# Nanobody variants against LC3C

The target is microtubule-associated proteins 1A/1B light chain 3C (LC3C), from Pancrustacea.

Target sequence: MKLYEVKAEASRQQEVANIRSKFPNKIPVVVERYAKESTLPVLDKTKFLVPQELTMSQFVTILRNRMQLQSTMSFYLLVNNRSLVSLSRPLSEVYRECRDDDGFLYVTYASQEVFG

Starting nanobody, numbered sequentially rather than by an antibody scheme: EVQLVESGGGLVQPGGSLRLSCAASGFNFEYYNMSWVRQAPGKGLEWVAVIFAFASSTDYVDSVKGRFTISRDNAKKSLYLQMNSLRAEDTAVYYCARTRLESYYTPESVDVRGQGTLVTVSS

Predicted structure:
Amino acid sequence: MKLYEVKAEASRQQEVANIRSKFPNKIPVVVERYAKESTLPVLDKTKFLVPQELTMSQFVTILRNRMQLQSTMSFYLLVNNRSLVSLSRPLSEVYRECRDDDGFLYVTYASQEVFG
Amino acid sequence: EVQLVESGGGLVQPGGSLRLSCAASGFNFEYYNMSWVRQAPGKGLEWVAVIFAFASSTDYVDSVKGRFTISRDNAKKSLYLQMNSLRAEDTAVYYCARTRLESYYTPESVDVRGQGTLVTVSS
């Protein structure tokens, strides 16, 4: 591992530690647009702090509203290279199972299910 | 047009209580985190409390924990702040604020706020 990669991870770990100290019942989430996405807009901010009780479906609704998506526009969330996460699951369960080693939960959005 | 209108401020003695209200219009209120922020005389904005969209989850600045309660009524598109055990240092103009999803723990996270309602805590 190169030295700058270690420092970058250590910085992200410290950011999460600071957030969790101030907001122990909140989940730090990084939301990224799928690299090949051509339809959905880019969010102006990528870092979110969300209640652990929020469900994935509620999070989808919030993001759709922020992006001003029409009801006919498809929107999917992907975690850890999986195509979909059950929309009924609370983010606390998804975080526990899928959080990165740096402490963030990384989520990717796309307009269609990604199969490769 | 997004509008936030605060009410309920006034003069109160230390140890007293006030309940602030905020009427929201022009946006999907239920999908946004909502906050109270305040500005004491001669000071910058201070974040006071947040209540999250959908969930009843809340957070407070340490100085008001146990004394203040934020709540919302999504059907009435209204935000509330119950302030108990008021202290002189709580004297400020209180603003109802719509908070950006990405950041809510600093005054910079506010994307829309009202005109404010003055709370004065004085003997």

Every structure here is predicted, and every binding outcome is inferred from those models, not measured.

## CDR2 and CDR3 around the target's K26 and L49

Problem: What happens when the binder changes T to Q at position 58 in CDR2 and Y to T at position 104 in CDR3?

Solution: Predicted binding is much weaker, so the starting design remains the current lead. T58 only grazes target K26, while Y104 rests against target L49. The mutant cannot be placed reliably. Losing the aromatic ring may matter, but neither edit is tested alone.

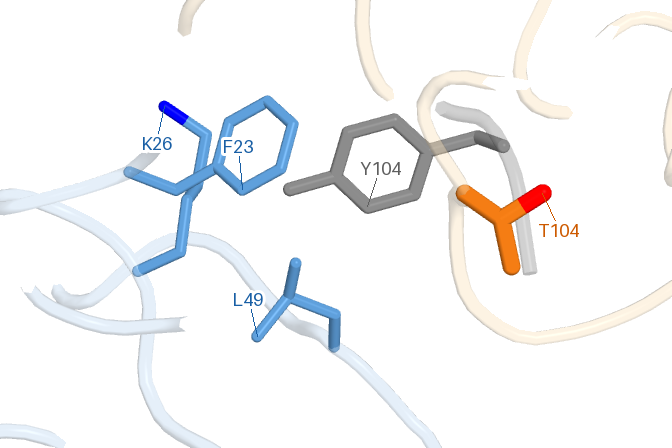
Y to T at position 104, overlaid on the earlier pose, with the old side chain gray, the new one orange and target F23, K26 and L49 blue. These views use one predicted model apiece and draw its polar contacts as dashes; only those that persist from model to model count as bonds in the text.

Problem: How does the binder fare with D to E at position 59 in CDR2 and S to D at position 103 in CDR3?

Solution: Predicted binding is stronger, and both edits carry forward. E59 keeps the salt bridge to target K26 and adds packing against that lysine and target F23, plausibly through its extra methylene. Neither residue at 103 makes a steady contact, though the pair must share the credit.

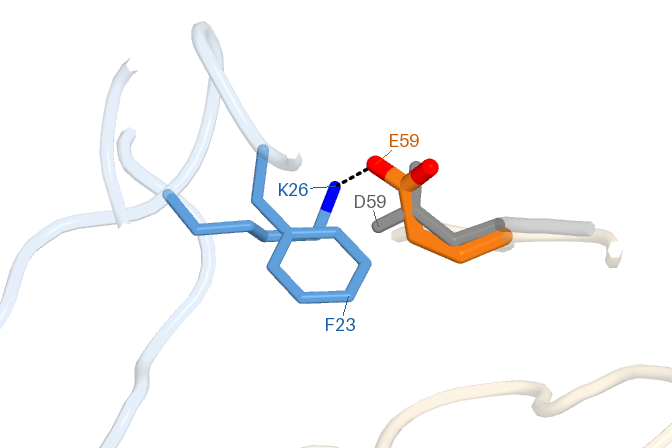
D to E at position 59, beside target F23 and K26.

Problem: What follows from F to W at position 52 in CDR2 and L to P at position 101 in CDR3?

Solution: The mutant has weaker predicted binding and is set aside. W52 retains contact with target K26 and P51 and adds a hydrogen bond to the target's L49 backbone. P101, like leucine, meets target F48 and I62. Binder E59 loses its packing against K26, but the contacts otherwise explain little.

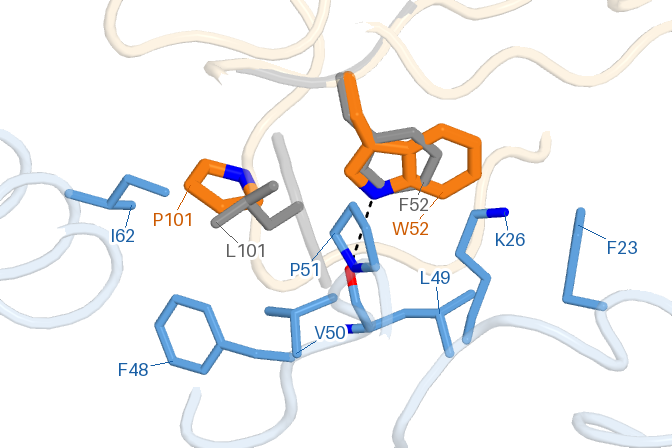
F to W at position 52 and L to P at position 101, with target K26, F48, L49, P51 and I62.

## The loops facing the target's strand and helix

Problem: What is the effect of Y to R at position 32 in CDR1 with L to R at position 101?

Solution: Predicted binding becomes far weaker. In the current lead, Y32 hydrogen-bonds to target N65 and L101 lies against target F48 and I62. The mutant has no dependable pose. A charge probably suits that hydrophobic patch poorly, although either arginine could be responsible.

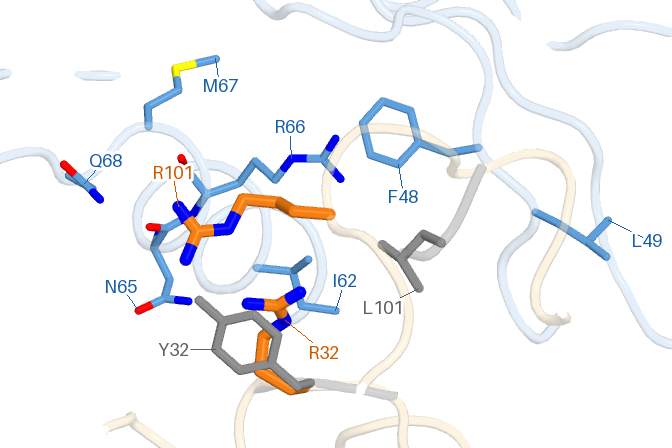
L to R at position 101 and Y to R at position 32, overlaid on the earlier pose near target F48, I62, N65 and R66.

Problem: How do F to E at position 52 and E to Q at position 102 in CDR3 affect the design?

Solution: They make predicted binding much weaker, and the mutant's placement is uncertain. One edit puts a charge where a ring meets target K26 and P51. The other neutralizes the glutamate that pairs with target R66. Either could be costly.

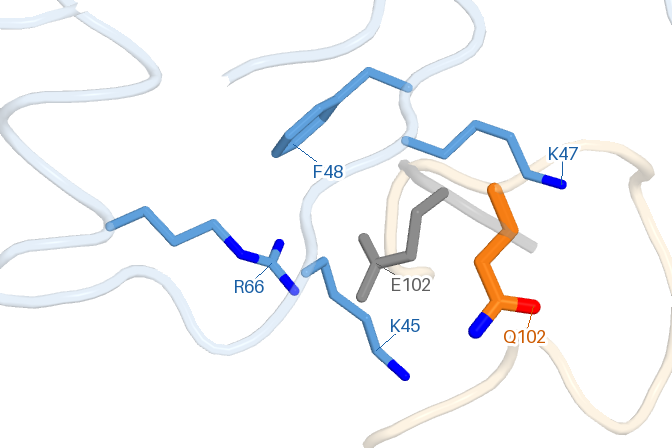
E to Q at position 102, near target K45, K47, F48 and R66.

Problem: What comes of F to Y at position 52 together with Y to F at position 104?

Solution: Predicted binding is far weaker. Residue 52 still contacts target K26 and P51, and residue 104 still contacts target I19 and L49. These contacts do not explain why adding one hydroxyl and removing another matters so much.

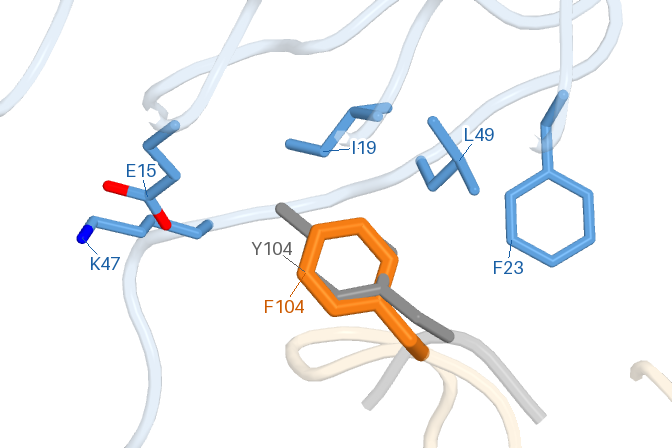
Y to F at position 104, with target E15, I19, F23, K47 and L49.

Problem: Where do Y to T at position 32 and L to P at position 101 leave the binder?

Solution: With stronger predicted binding, this mutant becomes the current lead. T32 preserves the hydrogen bond to target N65 with less bulk. P101 keeps target F48 and I62 and also reaches R66. Binder E102 and D103 gain packing against target R66 and K45, respectively. Proline may steady the loop, but its share is not isolated.

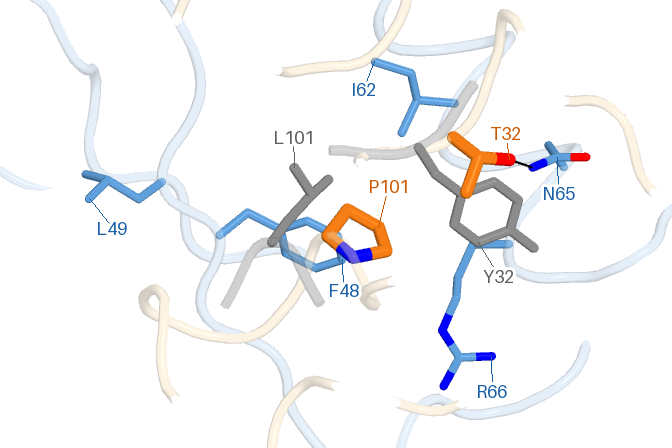
L to P at position 101 and Y to T at position 32, with target F48, I62, N65 and R66.

Problem: What results from S to K at position 56 in CDR2 and E to W at position 102?

Solution: Predicted binding is much weaker. S56 sits against target P51, whereas K56 only brushes target E53. W102 meets target P28, K47, F48, L49 and F104, but gives up K45 and the R66 salt bridge. Binder P101 loses target I62, and binder D103 loses its salt bridge to K45. The new packing apparently cannot compensate.

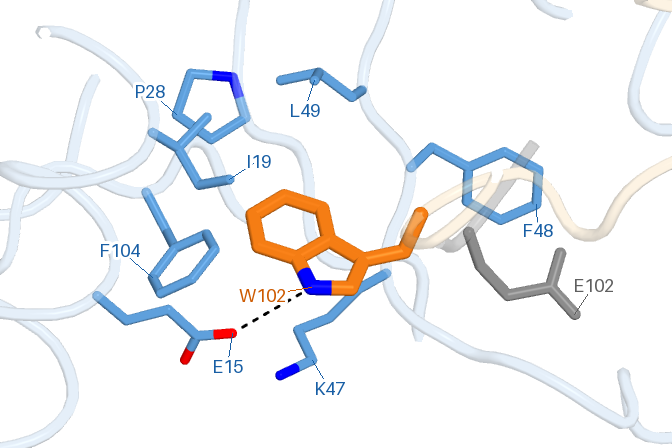
E to W at position 102, with the old binder overlaid on the new pose near target P28, K47, F48, L49 and F104.

Problem: How does a mutant with P to I at position 101 and E to D at position 102 compare?

Solution: Its predicted binding is far weaker. Proline contacts target F48, I62 and R66, while isoleucine merely skims F48. D102 keeps the R66 salt bridge but loses F48 and lies near the like-charged target D44. Preserving the charge pair is evidently not enough here.

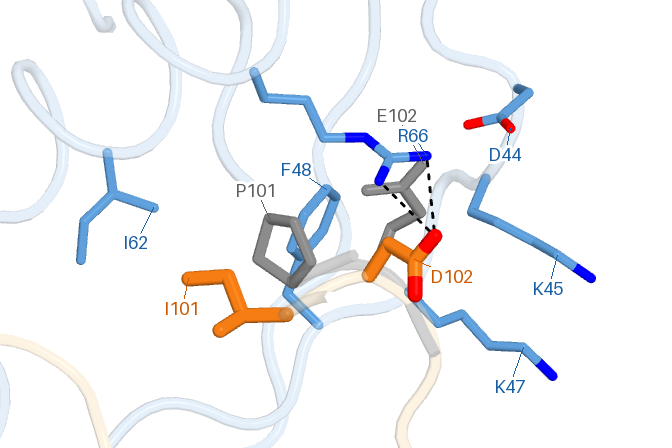
E to D at position 102 and P to I at position 101, with target D44, K45, F48, I62 and R66.

## The CDR2 face

Problem: What does F to M at position 54 do?

Solution: It makes predicted binding weaker. Methionine touches the same target helix residues, Q58, T61 and I62, but a flexible chain may brace them less well than a flat ring. Binder N28 trades its hydrogen bond to target N65 for packing, and binder P101 and E102 lose packing against target I62 and R66, respectively.

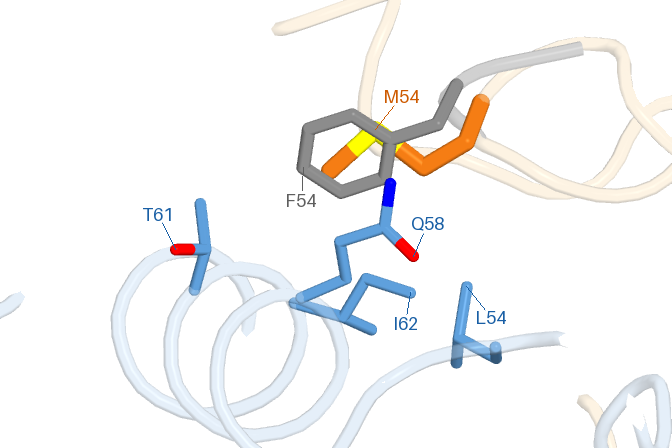
F to M at position 54, beside target L54, Q58, T61 and I62.

Problem: How does the design respond to E to Y at position 59?

Solution: Predicted binding is much weaker, and no reliable pose emerges. Glutamate lies against target F23 and K26 and pairs with the lysine's charge. Tyrosine cannot form that salt bridge, and its bulk may also fit poorly.

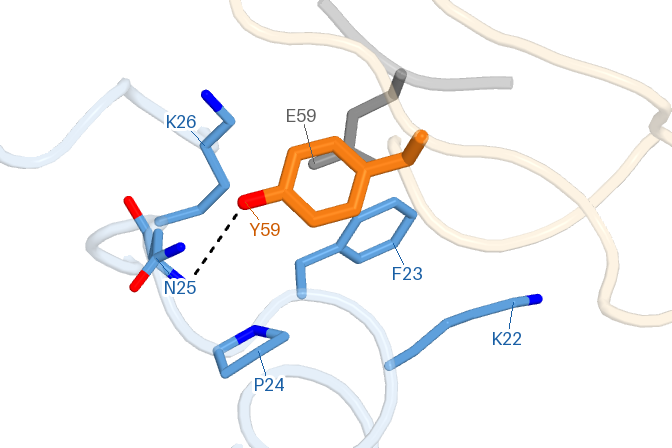
E to Y at position 59, near target K22, F23 and K26.

Problem: What happens with F to W at position 52 as the only edit?

Solution: Predicted binding is stronger, and W52 joins the current lead. Where phenylalanine meets target K26 and P51, the larger indole reaches target V50, P51, L54 and I62, probably filling this hydrophobic patch better. Binder D103 exchanges its contacts with target K45 for a backbone-to-backbone hydrogen bond with target L49. Binder Y31 gains a backbone hydrogen bond to target N65, and framework W47 meets target F23.

The earlier W52 mutant differs from this one only in having Y32, which suggests that threonine at 32 matters in this combination.

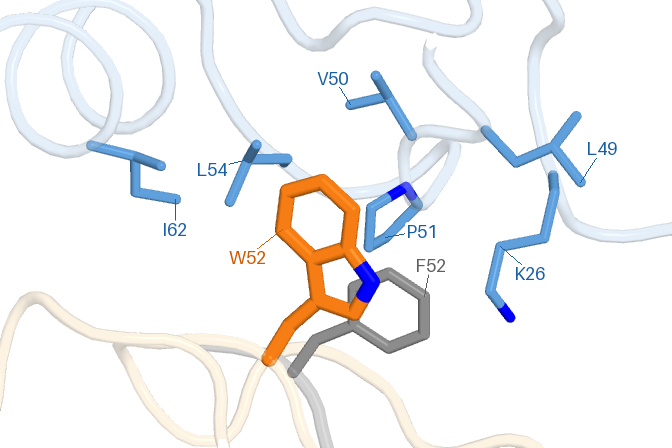
F to W at position 52, with target K26, V50, P51, L54 and I62.

## CDR3 and its neighbours around the target's F48 and R66

Problem: What is the effect of E to N at position 102?

Solution: Predicted binding turns far weaker. Glutamate lies along target K45, F48 and R66 and forms a salt bridge with R66. The shorter, neutral asparagine only grazes target K47, F48 and L49, and binder D103 loses its backbone bond. Reach and charge seem to outweigh any repulsion between glutamate and target D44.

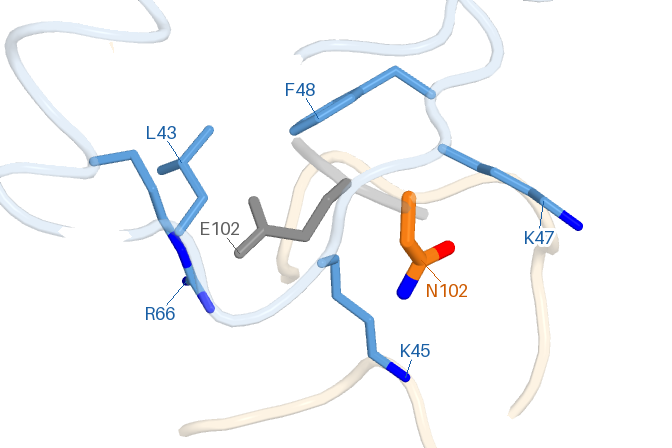
E to N at position 102, near target K45, K47, F48 and R66.

Problem: How does D to L at position 103 fare?

Solution: Weaker predicted binding follows. Leucine contacts target K45, but the backbone bond to target L49 disappears, as does binder Y104's contact with target F48. The side chain may therefore influence how the loop's backbone sits.

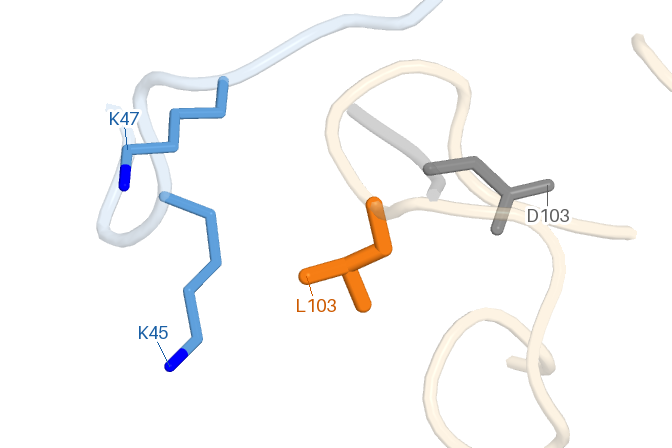
D to L at position 103, beside target K45 and K47.

Problem: What comes of S to V at position 56 with E to V at position 102?

Solution: Together they give much weaker predicted binding. V56 fits more closely than serine against target P51 and L54, while binder W52 loses L54. V102 keeps target K45 and F48 but cannot pair with R66. Crowding in CDR2 and the missing charge could both contribute.

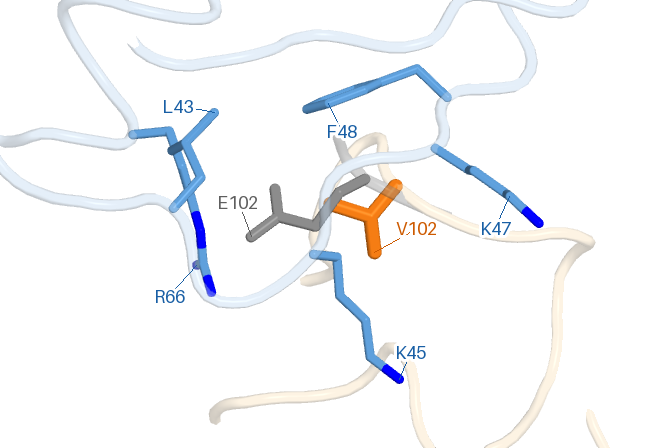
E to V at position 102, with target K45, K47, F48 and R66.

Problem: What does W to V at position 52 do?

Solution: Predicted binding is far weaker, and the complex cannot be modelled with confidence. Valine is hydrophobic but probably too small to span target V50, P51, L54 and I62 as tryptophan does.

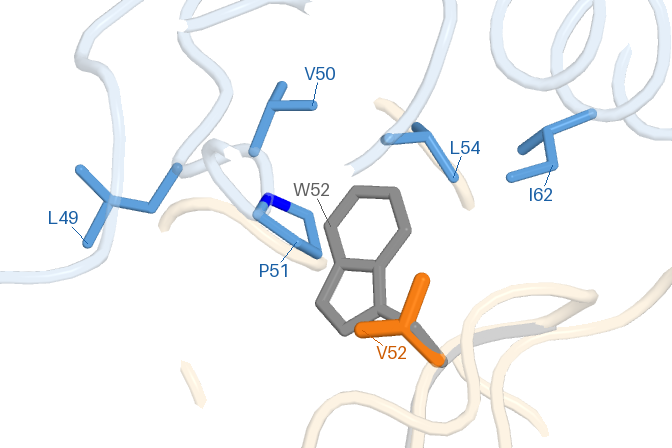
W to V at position 52, overlaid on the earlier pose near target V50, P51, L54 and I62.

Problem: How do T to Y at position 32 and E to D at position 102 play out?

Solution: This mutant's predicted binding is much weaker. Y32 leans on target R66 instead of hydrogen-bonding to N65. D102 retains target K45 and F48 but loses the R66 salt bridge. Both edits alter the surroundings of that arginine, and their effects cannot be separated.

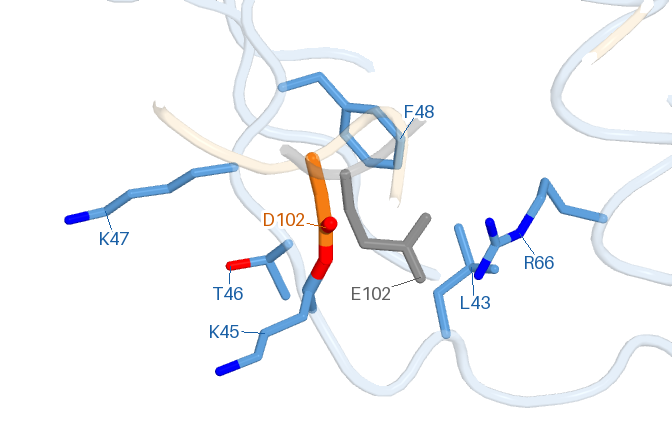
E to D at position 102, near target K45, K47, F48 and R66.

Problem: What follows from P to I at position 101 alone?

Solution: Predicted binding is far weaker. Isoleucine keeps target F48 and I62 but loses R66. Binder E102 also loses packing against R66, and binder W52 loses target L54. Proline's compact ring may position its neighbours in a way that hydrophobicity alone cannot.

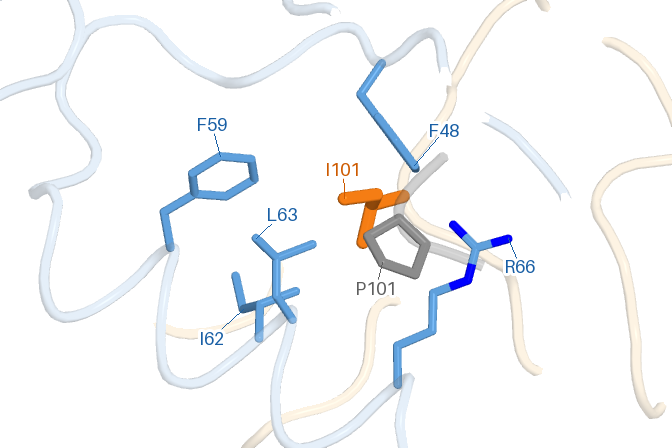
P to I at position 101, with target F48, I62 and R66.

## The whole interface

The best design overall carries Y to T at position 32, F to W at position 52, D to E at position 59, L to P at position 101 and S to D at position 103. Its predicted binding is much stronger than the starting design's, and its interface is confidently modelled.

Final sequence: EVQLVESGGGLVQPGGSLRLSCAASGFNFEYTNMSWVRQAPGKGLEWVAVIWAFASSTEYVDSVKGRFTISRDNAKKSLYLQMNSLRAEDTAVYYCARTRPEDYYTPESVDVRGQGTLVTVSS

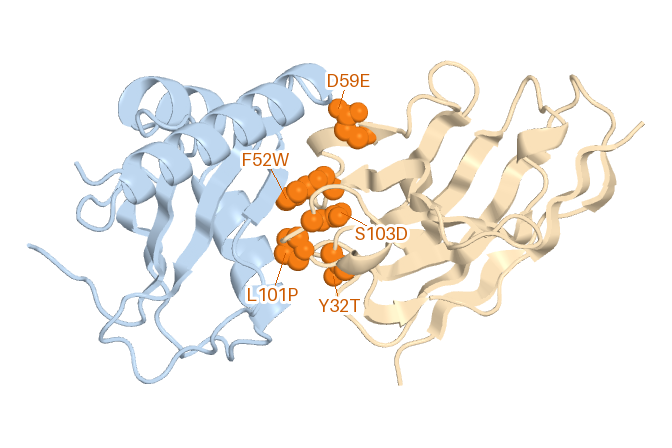
The final complex, with the target pale blue, the binder pale orange and side chains that differ from the start as orange spheres.

In CDR2, the predictions favor tryptophan at 52 on the target's V50, P51, L54 and I62, phenylalanine at 54 against the target helix, and glutamate at 59 paired with target K26. In CDR1, they favor a small polar threonine at 32, hydrogen-bonded to target N65.

In CDR3, they favor proline at 101 against target F48, I62 and R66, glutamate at 102 reaching R66, and aspartate at 103 with its backbone bonded to target L49. Binder Y104 and Y105 cover target I19, F23 and L49, with Y104 also hydrogen-bonding to target E15, although neither tyrosine is tested alone.

The single edits argue against shrinking 52, putting methionine at 54 or isoleucine at 101, and replacing the acids at 59, 102 or 103 with the neutral residues tried. Extra hydrophobic contact is not expected to help when it costs these salt bridges or the backbone pairing.